User: The target is an octanoyltransferase from Alicyclobacillaceae: MATSLVWRSLGVVPYDDALDMQVSQALKLLNLEDDAQTVFALEHPRTITVGRNGSDANILLPVEVLTRKGFEVRMVDRGGDVTYHGPGQWVLYPVLHLAPWGNDVARFVRNLEEVVIRALAEVGIESRRIDDLPGVWVGEDKICAVGARVKKRPSGEFVTYHGIALNVNTNLQDFDVIVPCGIRDRGVTSVAAVLGAPQDMKAWEDRLRRHFSEVFACEVVLTEAPA
The starting minibinder is: MKLLSKEELAEEFEEDPQAAILDALFQWQLERALEKLGISVEEYESMSEEKQIKLESEYLDIEVQFPGNGTLLYRAEDPDGNLKVFIYKEKQ

Folding the sequences together gives this model.
Amino acid sequence: MATSLVWRSLGVVPYDDALDMQVSQALKLLNLEDDAQTVFALEHPRTITVGRNGSDANILLPVEVLTRKGFEVRMVDRGGDVTYHGPGQWVLYPVLHLAPWGNDVARFVRNLEEVVIRALAEVGIESRRIDDLPGVWVGEDKICAVGARVKKRPSGEFVTYHGIALNVNTNLQDFDVIVPCGIRDRGVTSVAAVLGAPQDMKAWEDRLRRHFSEVFACEVVLTEAPA
Amino acid sequence: MKLLSKEELAEEFEEDPQAAILDALFQWQLERALEKLGISVEEYESMSEEKQIKLESEYLDIEVQFPGNGTLLYRAEDPDGNLKVFIYKEKQ
Repeated sequence: MATSLVWRSLGVVPYDDALDMQVSQALKLLNLEDDAQTVFALEHPRTITVGRNGSDANILLPVEVLTRKGFEVRMVDRGGDVTYHGPGQWVLYPVLHLAPWGNDVARFVRNLEEVVIRALAEVGIESRRIDDLPGVWVGEDKICAVGARVKKRPSGEFVTYHGIALNVNTNLQDFDVIVPCGIRDRGVTSVAAVLGAPQDMKAWEDRLRRHFSEVFACEVVLTEAPA
Repeated sequence: MKLLSKEELAEEFEEDPQAAILDALFQWQLERALEKLGISVEEYESMSEEKQIKLESEYLDIEVQFPGNGTLLYRAEDPDGNLKVFIYKEKQ
């Protein structure tokens, strides 16, 4: 029997609300109250997050100016560099315990990248991993951010949250206000930019869900109800 | 969580390097959290499993990234914002 998971499509969700949903589900897994495997698919409003490792030098405008331009600027307590999320960027947050996948975090992160690489290849976009640089790249430009946060159950299974952010129709000019991942000499791109046309976000979700199901060897169950 | 000796972590590393790195980092985060909270290891070990899980869920969290070609980046933060970063290249 294939592992089963619940796929929740949420539309546009504020960053902190999506984080609360992830943490709430992760706590159920940690407390052994629940074995449910859940993936949240969503977009964020225009948001810049700054972790403790982030530097104001990687935010190229004062926070007050960014706020007037309509960005939410979130100073998060956890590690990480400066990043951007916004409409047209497809975000996937798998909140999973990893027992069905060998309890292997490295495999999990590689599989997230593989989902994206396969989905891009389906539409003729050749992408790659770059040594020592996280994410999925088209040439020298980042198209997808990939990473995971990991906690551990008392029974030994790793529990994940966070995941991937793929630029589909993303307003790439919004990246002009940061140095993504602290890397000034590399750019960003999107599916729309590579193909030269706006993309159907629903079609991309369907494509990504199919490749997710194949790569993770799981059955995906869609839910009607909001959280 | 079960606290592991250096010898136990070394044994785990031979069998599963990624799990050993994560366990060492979780243990570091726990020790830093206990120190900040003024809780001894003995006091922690005498807590119910439910209380241990609640404490761990608040303070234990590791960021993992895979920048390609078998390289893994692990980043852990303690309650004071101190970082421990580990980079591991998988053996081919």

Expert: Every structure and binding change here is a computed prediction, not a measurement.

User: The first round makes binder edits F26E and E77Y. Phe26 lies against target Val150, Lys151, Lys152 and Phe158, while Glu77 salt-bridges target Arg52. Should binding weaken?

Expert: Yes, it is predicted to be far worse. Glu26 only grazes its patch, and Tyr77 rests on target Gly79 without the salt bridge. Replacing a nonpolar ring with a charge probably costs packing.

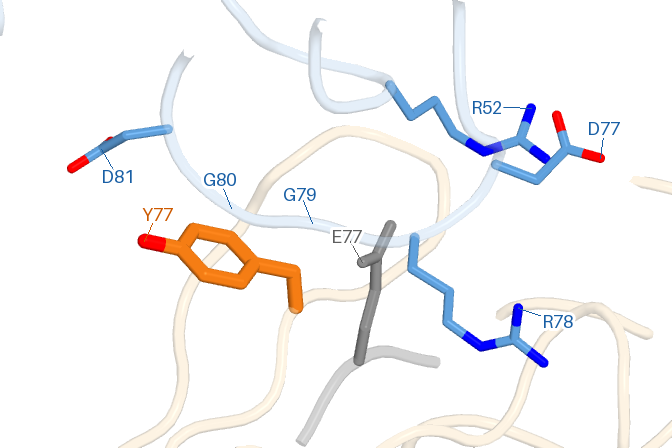
E77Y near target Arg52, Arg78 and Gly79, with the old side chain gray, the new orange and target residues blue. Each close-up shows one of several predicted models, with close polar atoms joined by dashes; the text goes by what most predictions agree on, which may be fewer bonds.

User: What is the effect of E58W with E77F? Binder Glu58 brushes target Arg78, which Glu77 also contacts.

Expert: Negative, in the prediction. Trp58 hardly reaches the target, and Phe77 meets only target Gly79. These rings seem to gain little on such a polar surface.

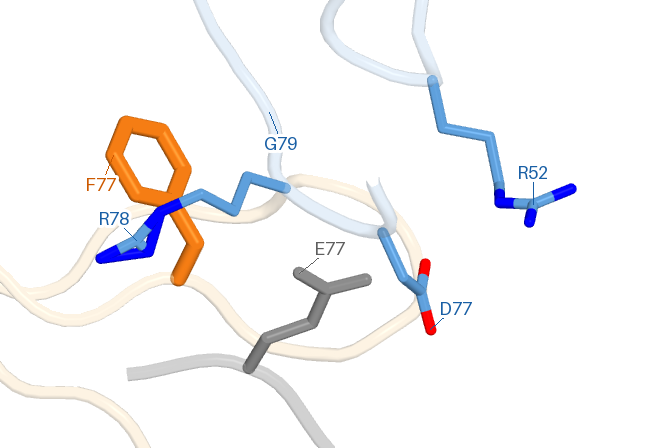
E77F near target Arg52, Arg78 and Gly79.

User: Do F26W, Q65M, F66Y and E90R change the hold? Besides Phe26's patch, these involve Gln65 on target Pro134, Phe66 on target Val109, Arg110 and Glu113, and Glu90's salt bridge to Arg110.

Expert: Yes, the modelled hold weakens. Trp26, Met65 and Tyr66 keep their partners, Tyr66 adds target Arg129, and Arg90 pairs with target Asp104 instead. The contacts don't explain the loss.

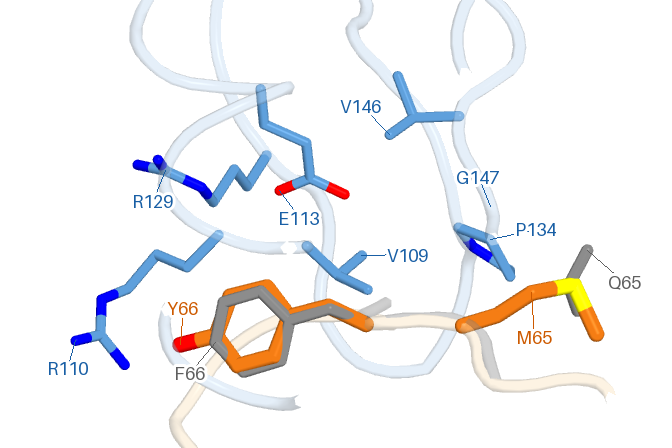
F66Y and Q65M near target Arg110, Glu113 and Pro134.

User: Are S57Y, D61N, E63V and R75S favourable? Ser57 has a backbone hydrogen bond to target Lys151, Asp61 salt-bridges target Arg78 and Lys151, Glu63 touches target Arg149, and Arg75 skims target Asn53.

Expert: They are predicted to be unfavourable, and the pose shifts. Tyr57 settles by target Tyr15 and Leu19, Val63 meets target Pro134, and Ser75 loses contact. Asn61 hydrogen-bonds Arg149, but its missing charge may hurt in this basic patch.

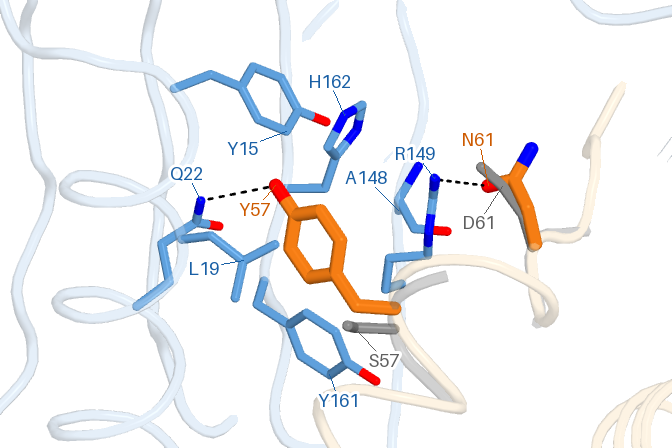
S57Y and D61N near target Tyr15, Arg149 and Tyr161, with the old binder laid onto the new pose.

User: Where does V64M with E77Y stand? Val64 sits against target Val105 and Val150, and Glu77 pairs with target Arg52.

Expert: Behind the parent, as computed. Met64 keeps its backbone bond to target Ala148 but trades Val150 for Ala106, while Tyr77 hydrogen-bonds target Asn53. Compact valine may fit better, though either edit could be responsible.

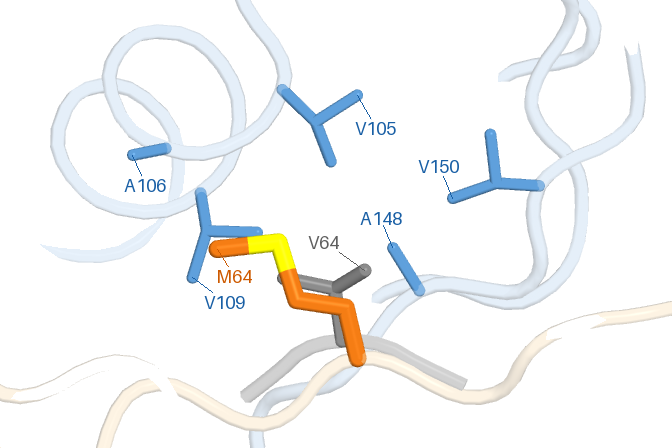
V64M near target Val105, Ala106 and Val150.

User: Should I53L with E90P bind worse? Ile53 touches target Pro154, and Glu90 pairs with target Arg110.

Expert: No, predicted binding is about the same, so the parent stays. Leu53 adds target Leu30 and Asn31, and Pro90 meets target Ala106. The salt bridge looks dispensable, or the new packing offsets its loss.

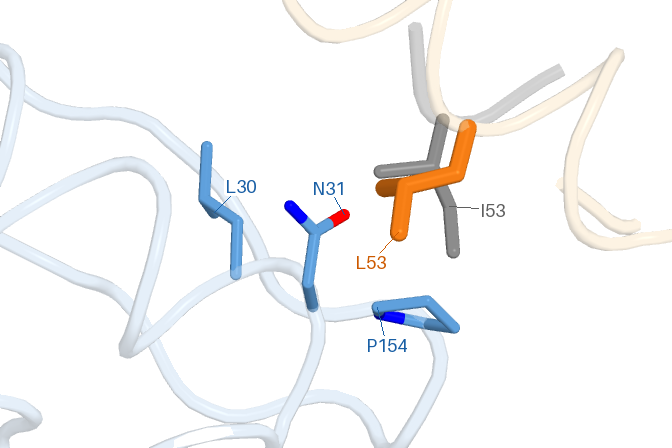
I53L near target Leu30, Asn31 and Pro154.

User: What do L22F, D23E, I53G and V64T do? On the target, Leu22 contacts Val105 and Phe158, Asp23 salt-bridges Lys152, Ile53 meets Pro154, and Val64 meets Val105 and Val150.

Expert: The predicted effect is strongly negative, with no reliable placement of the binder. Disturbing several nonpolar contacts together is a plausible cause.

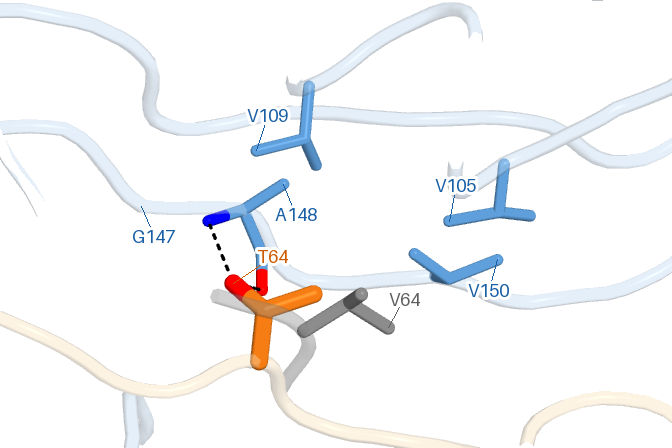
V64T near target Val105, Ala148 and Val150.

User: Do F26E and P67R alter the hold? Phe26 covers the target's Val150 patch, and Pro67 lies along target Asp132, Leu133 and Pro134.

Expert: Yes, the predicted hold is far weaker. Arg67 salt-bridges Asp132 but leaves Leu133 and Pro134, and Glu26 again scarcely makes contact. A new charge pair apparently cannot replace that packing.

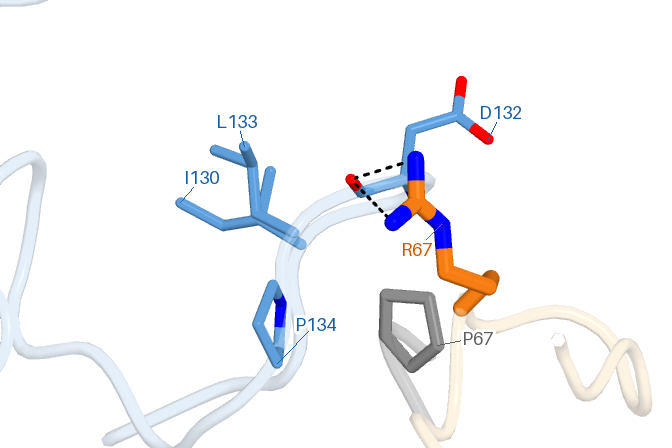
P67R near target Asp132, Leu133 and Pro134.

User: Are G68L and E77Q favourable? Gly68 skims target Arg129 through Asp131, and Glu77 pairs with target Arg52.

Expert: Unfavourable, by prediction. Leu68 meets target Asp131 and Asp132, while Gln77 touches Arg52 without a salt bridge. Binder Asn69 loses its hydrogen bond to Asp131, so leucine may unsettle this acidic corner.

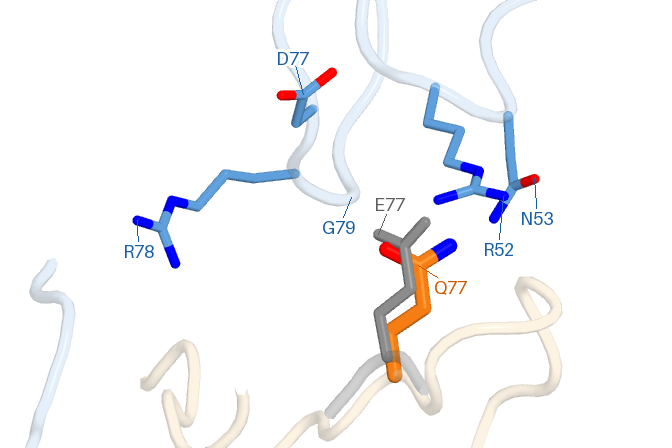
E77Q near target Arg52, Arg78 and Gly79.

User: Where does Q65Y with E77T stand? Gln65 touches target Pro134, and Glu77 contacts target Arg52, Arg78 and Gly79.

Expert: Ahead in predicted binding, so it becomes the parent. Tyr65 spans target Pro134 and Gly147, while Thr77 only brushes Arg78 and Gly79. The ring's broader packing may help, and the Arg52 salt bridge appears inessential.

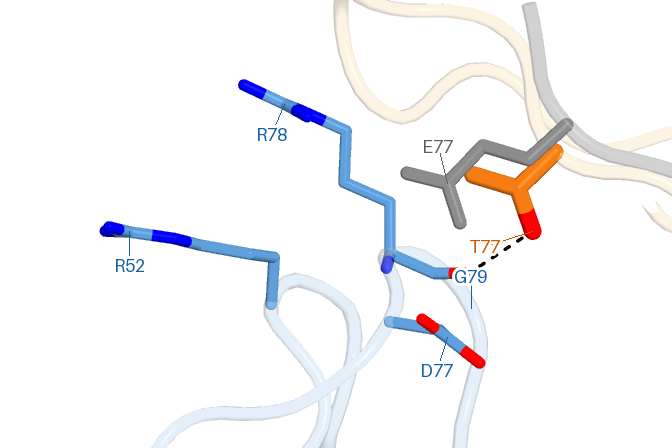
E77T near target Arg52, Arg78 and Gly79.

User: Should I62W, E63S, L72W and E90M bind worse? On the target, Ile62 pairs backbones with Val150, Glu63 touches Arg149, Leu72 touches Ala106, and Glu90 salt-bridges Arg110.

Expert: Yes, far worse in the prediction, which finds no trustworthy arrangement. The tryptophans may crowd the interface or the binder's own fold.

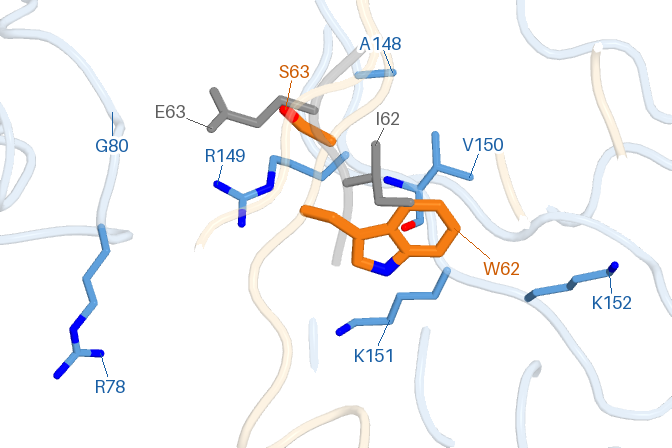
I62W and E63S near target Arg149 and Val150, with the variant laid onto the earlier pose.

User: What is the effect of L83N with E90Y? Leu83 grazes target Asn53 and Gly79, and Glu90 pairs with target Arg110.

Expert: Negative, as modelled. Asn83 stays peripheral, and Tyr90 lies against target Ala106 and Arg110. Binder Tyr65 loses target Gly147, but the cause is unclear.

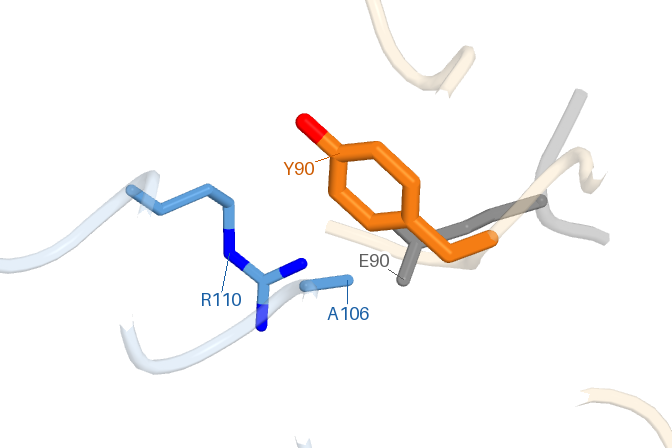
E90Y near target Ala106 and Arg110.

User: Do D61S and E90R change the hold? Asp61 now salt-bridges target Arg149 and Lys151 and hydrogen-bonds target Tyr161, while Glu90 pairs with target Arg110.

Expert: Yes, the computed hold is much weaker. Ser61 hydrogen-bonds Arg149 and Tyr161, and Arg90 pairs with target Asp104. As with asparagine, a neutral residue 61 probably serves this positive patch poorly.

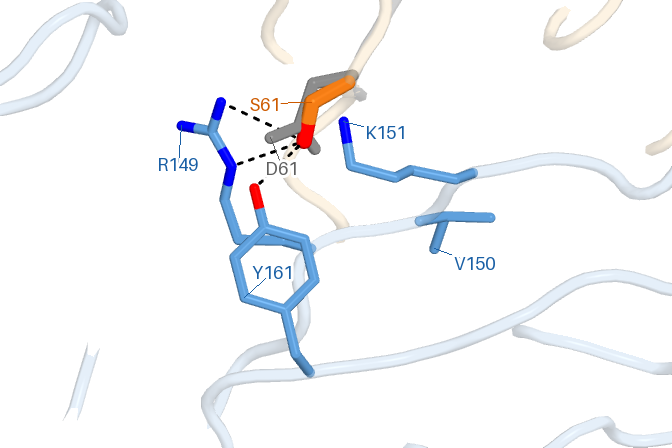
D61S near target Arg149, Lys151 and Tyr161.

User: Are F26Y and N69T favourable? Phe26 rests on target Val150, Lys151 and Lys152, and Asn69 brushes target Asp131.

Expert: Strongly unfavourable, the prediction says. Tyr26 hydrogen-bonds Val150's backbone instead of packing against it, and Thr69 stays marginal. Even an added hydroxyl may disturb the ring's fit.

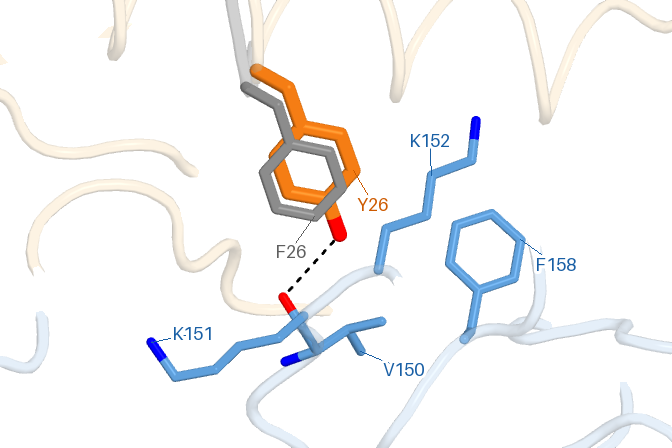
F26Y near target Val150, Lys151 and Lys152.

User: Where does D61E with P67L stand? Asp61 engages target Arg149, Lys151 and Tyr161, and Pro67 lines target Asp132 through Pro134.

Expert: Ahead, as predicted, and both edits carry forward. Glu61 and Leu67 keep the same partners, so the contacts don't explain the gain. Glutamate's longer reach or leucine's nonpolar bulk might improve the fit.

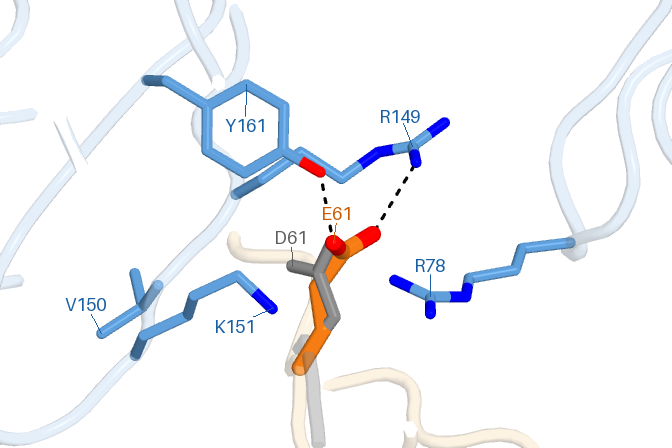
D61E near target Arg149, Lys151 and Tyr161.

User: Should E58K with L60R bind worse? Glu58 and Leu60 make backbone hydrogen bonds to target Arg78 and Lys151, respectively.

Expert: Yes, worse binding is expected. Both bonds disappear, with Lys58 out of steady contact and Arg60 just skimming the target. Added positive charge likely disagrees with this basic surface.

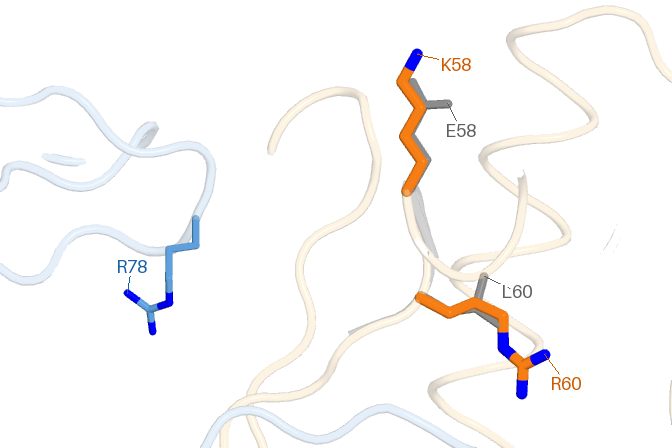
L60R and E58K near target Arg78.

User: What do F26R and I62L do? Phe26 covers target Val150, Lys151, Lys152 and Phe158, and Ile62 pairs backbones with Val150.

Expert: The modelled effect is strongly negative. Leu62 preserves the pairing, but Arg26 touches only Lys152, a like charge. Lost packing and repulsion are the likely reasons.

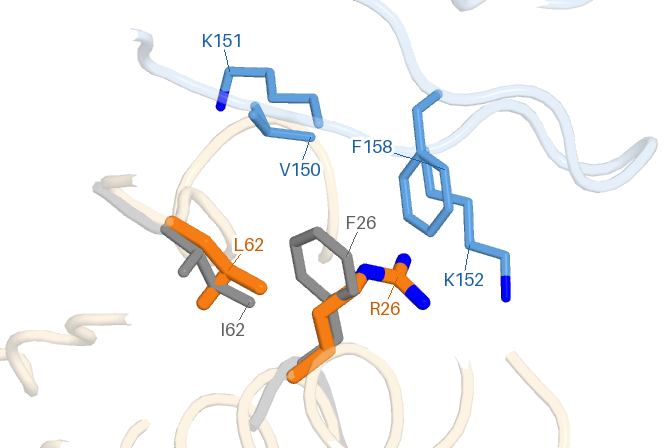
F26R and I62L near target Val150, Lys152 and Phe158.

User: Do K36E, E49D, F66S and L72M change the hold? Lys36 has no stable contact. On the target, Glu49 touches Pro154, Phe66 covers Val109, Arg110, Glu113 and Arg129, and Leu72 meets Ala106.

Expert: Yes, the predicted hold improves, making this the parent. Ser66 hydrogen-bonds Glu113, Met72 reaches both Ala106 and Val109, and Glu36 and Asp49 make no steady contact. Methionine may cover what the ring vacates, though no edit is tested alone.

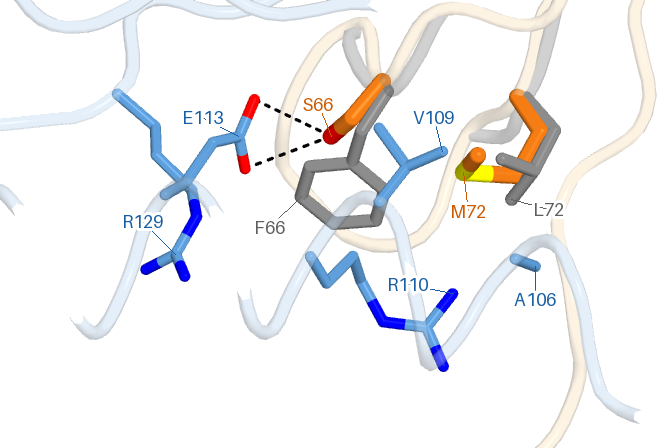
F66S and L72M near target Ala106, Val109 and Glu113.

User: Which design is best overall?

Expert: That one, predicted to bind far better than the start, with a confidently modelled interface. It carries K36E, E49D, D61E, Q65Y, F66S, P67L, L72M and E77T: MKLLSKEELAEEFEEDPQAAILDALFQWQLERALEELGISVEEYESMSDEKQIKLESEYLEIEVYSLGNGTMLYRATDPDGNLKVFIYKEKQ

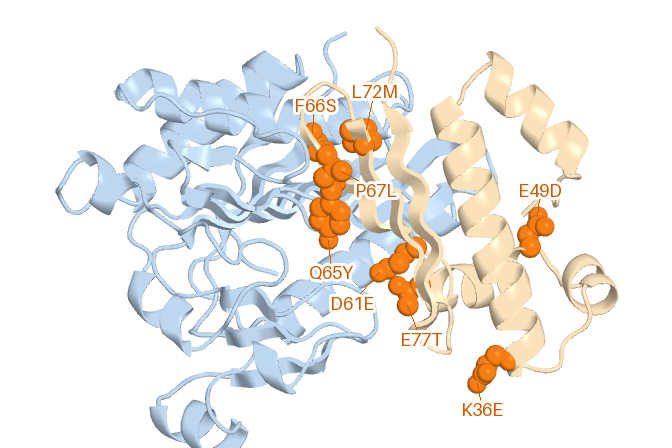
The final complex, with the target pale blue, the binder pale orange and side chains that differ from the start as orange spheres.

User: What does this target want from a binder?

Expert: The predictions favor a strand whose residues 62, 64 and 67 pair backbones with target Val150, Ala148 and Asp132. Around it, they favor phenylalanine at 26 against target Val150 and Phe158, and an acid at 61 for target Arg149 and Lys151. Nonpolar Leu22 and Val64 cover target Val105, Tyr65 and Leu67 flank target Pro134, and Met72 meets target Val109, beside a small, polar Ser66.

Because the edits come in groups, individual preferences remain inferences. The binder's salt bridges from 77 and 90 look optional. The predictions argue against replacing Phe26, neutralizing 61, putting rings at 77, or adding positive charge at 58 and 60 beside the target's basic patch.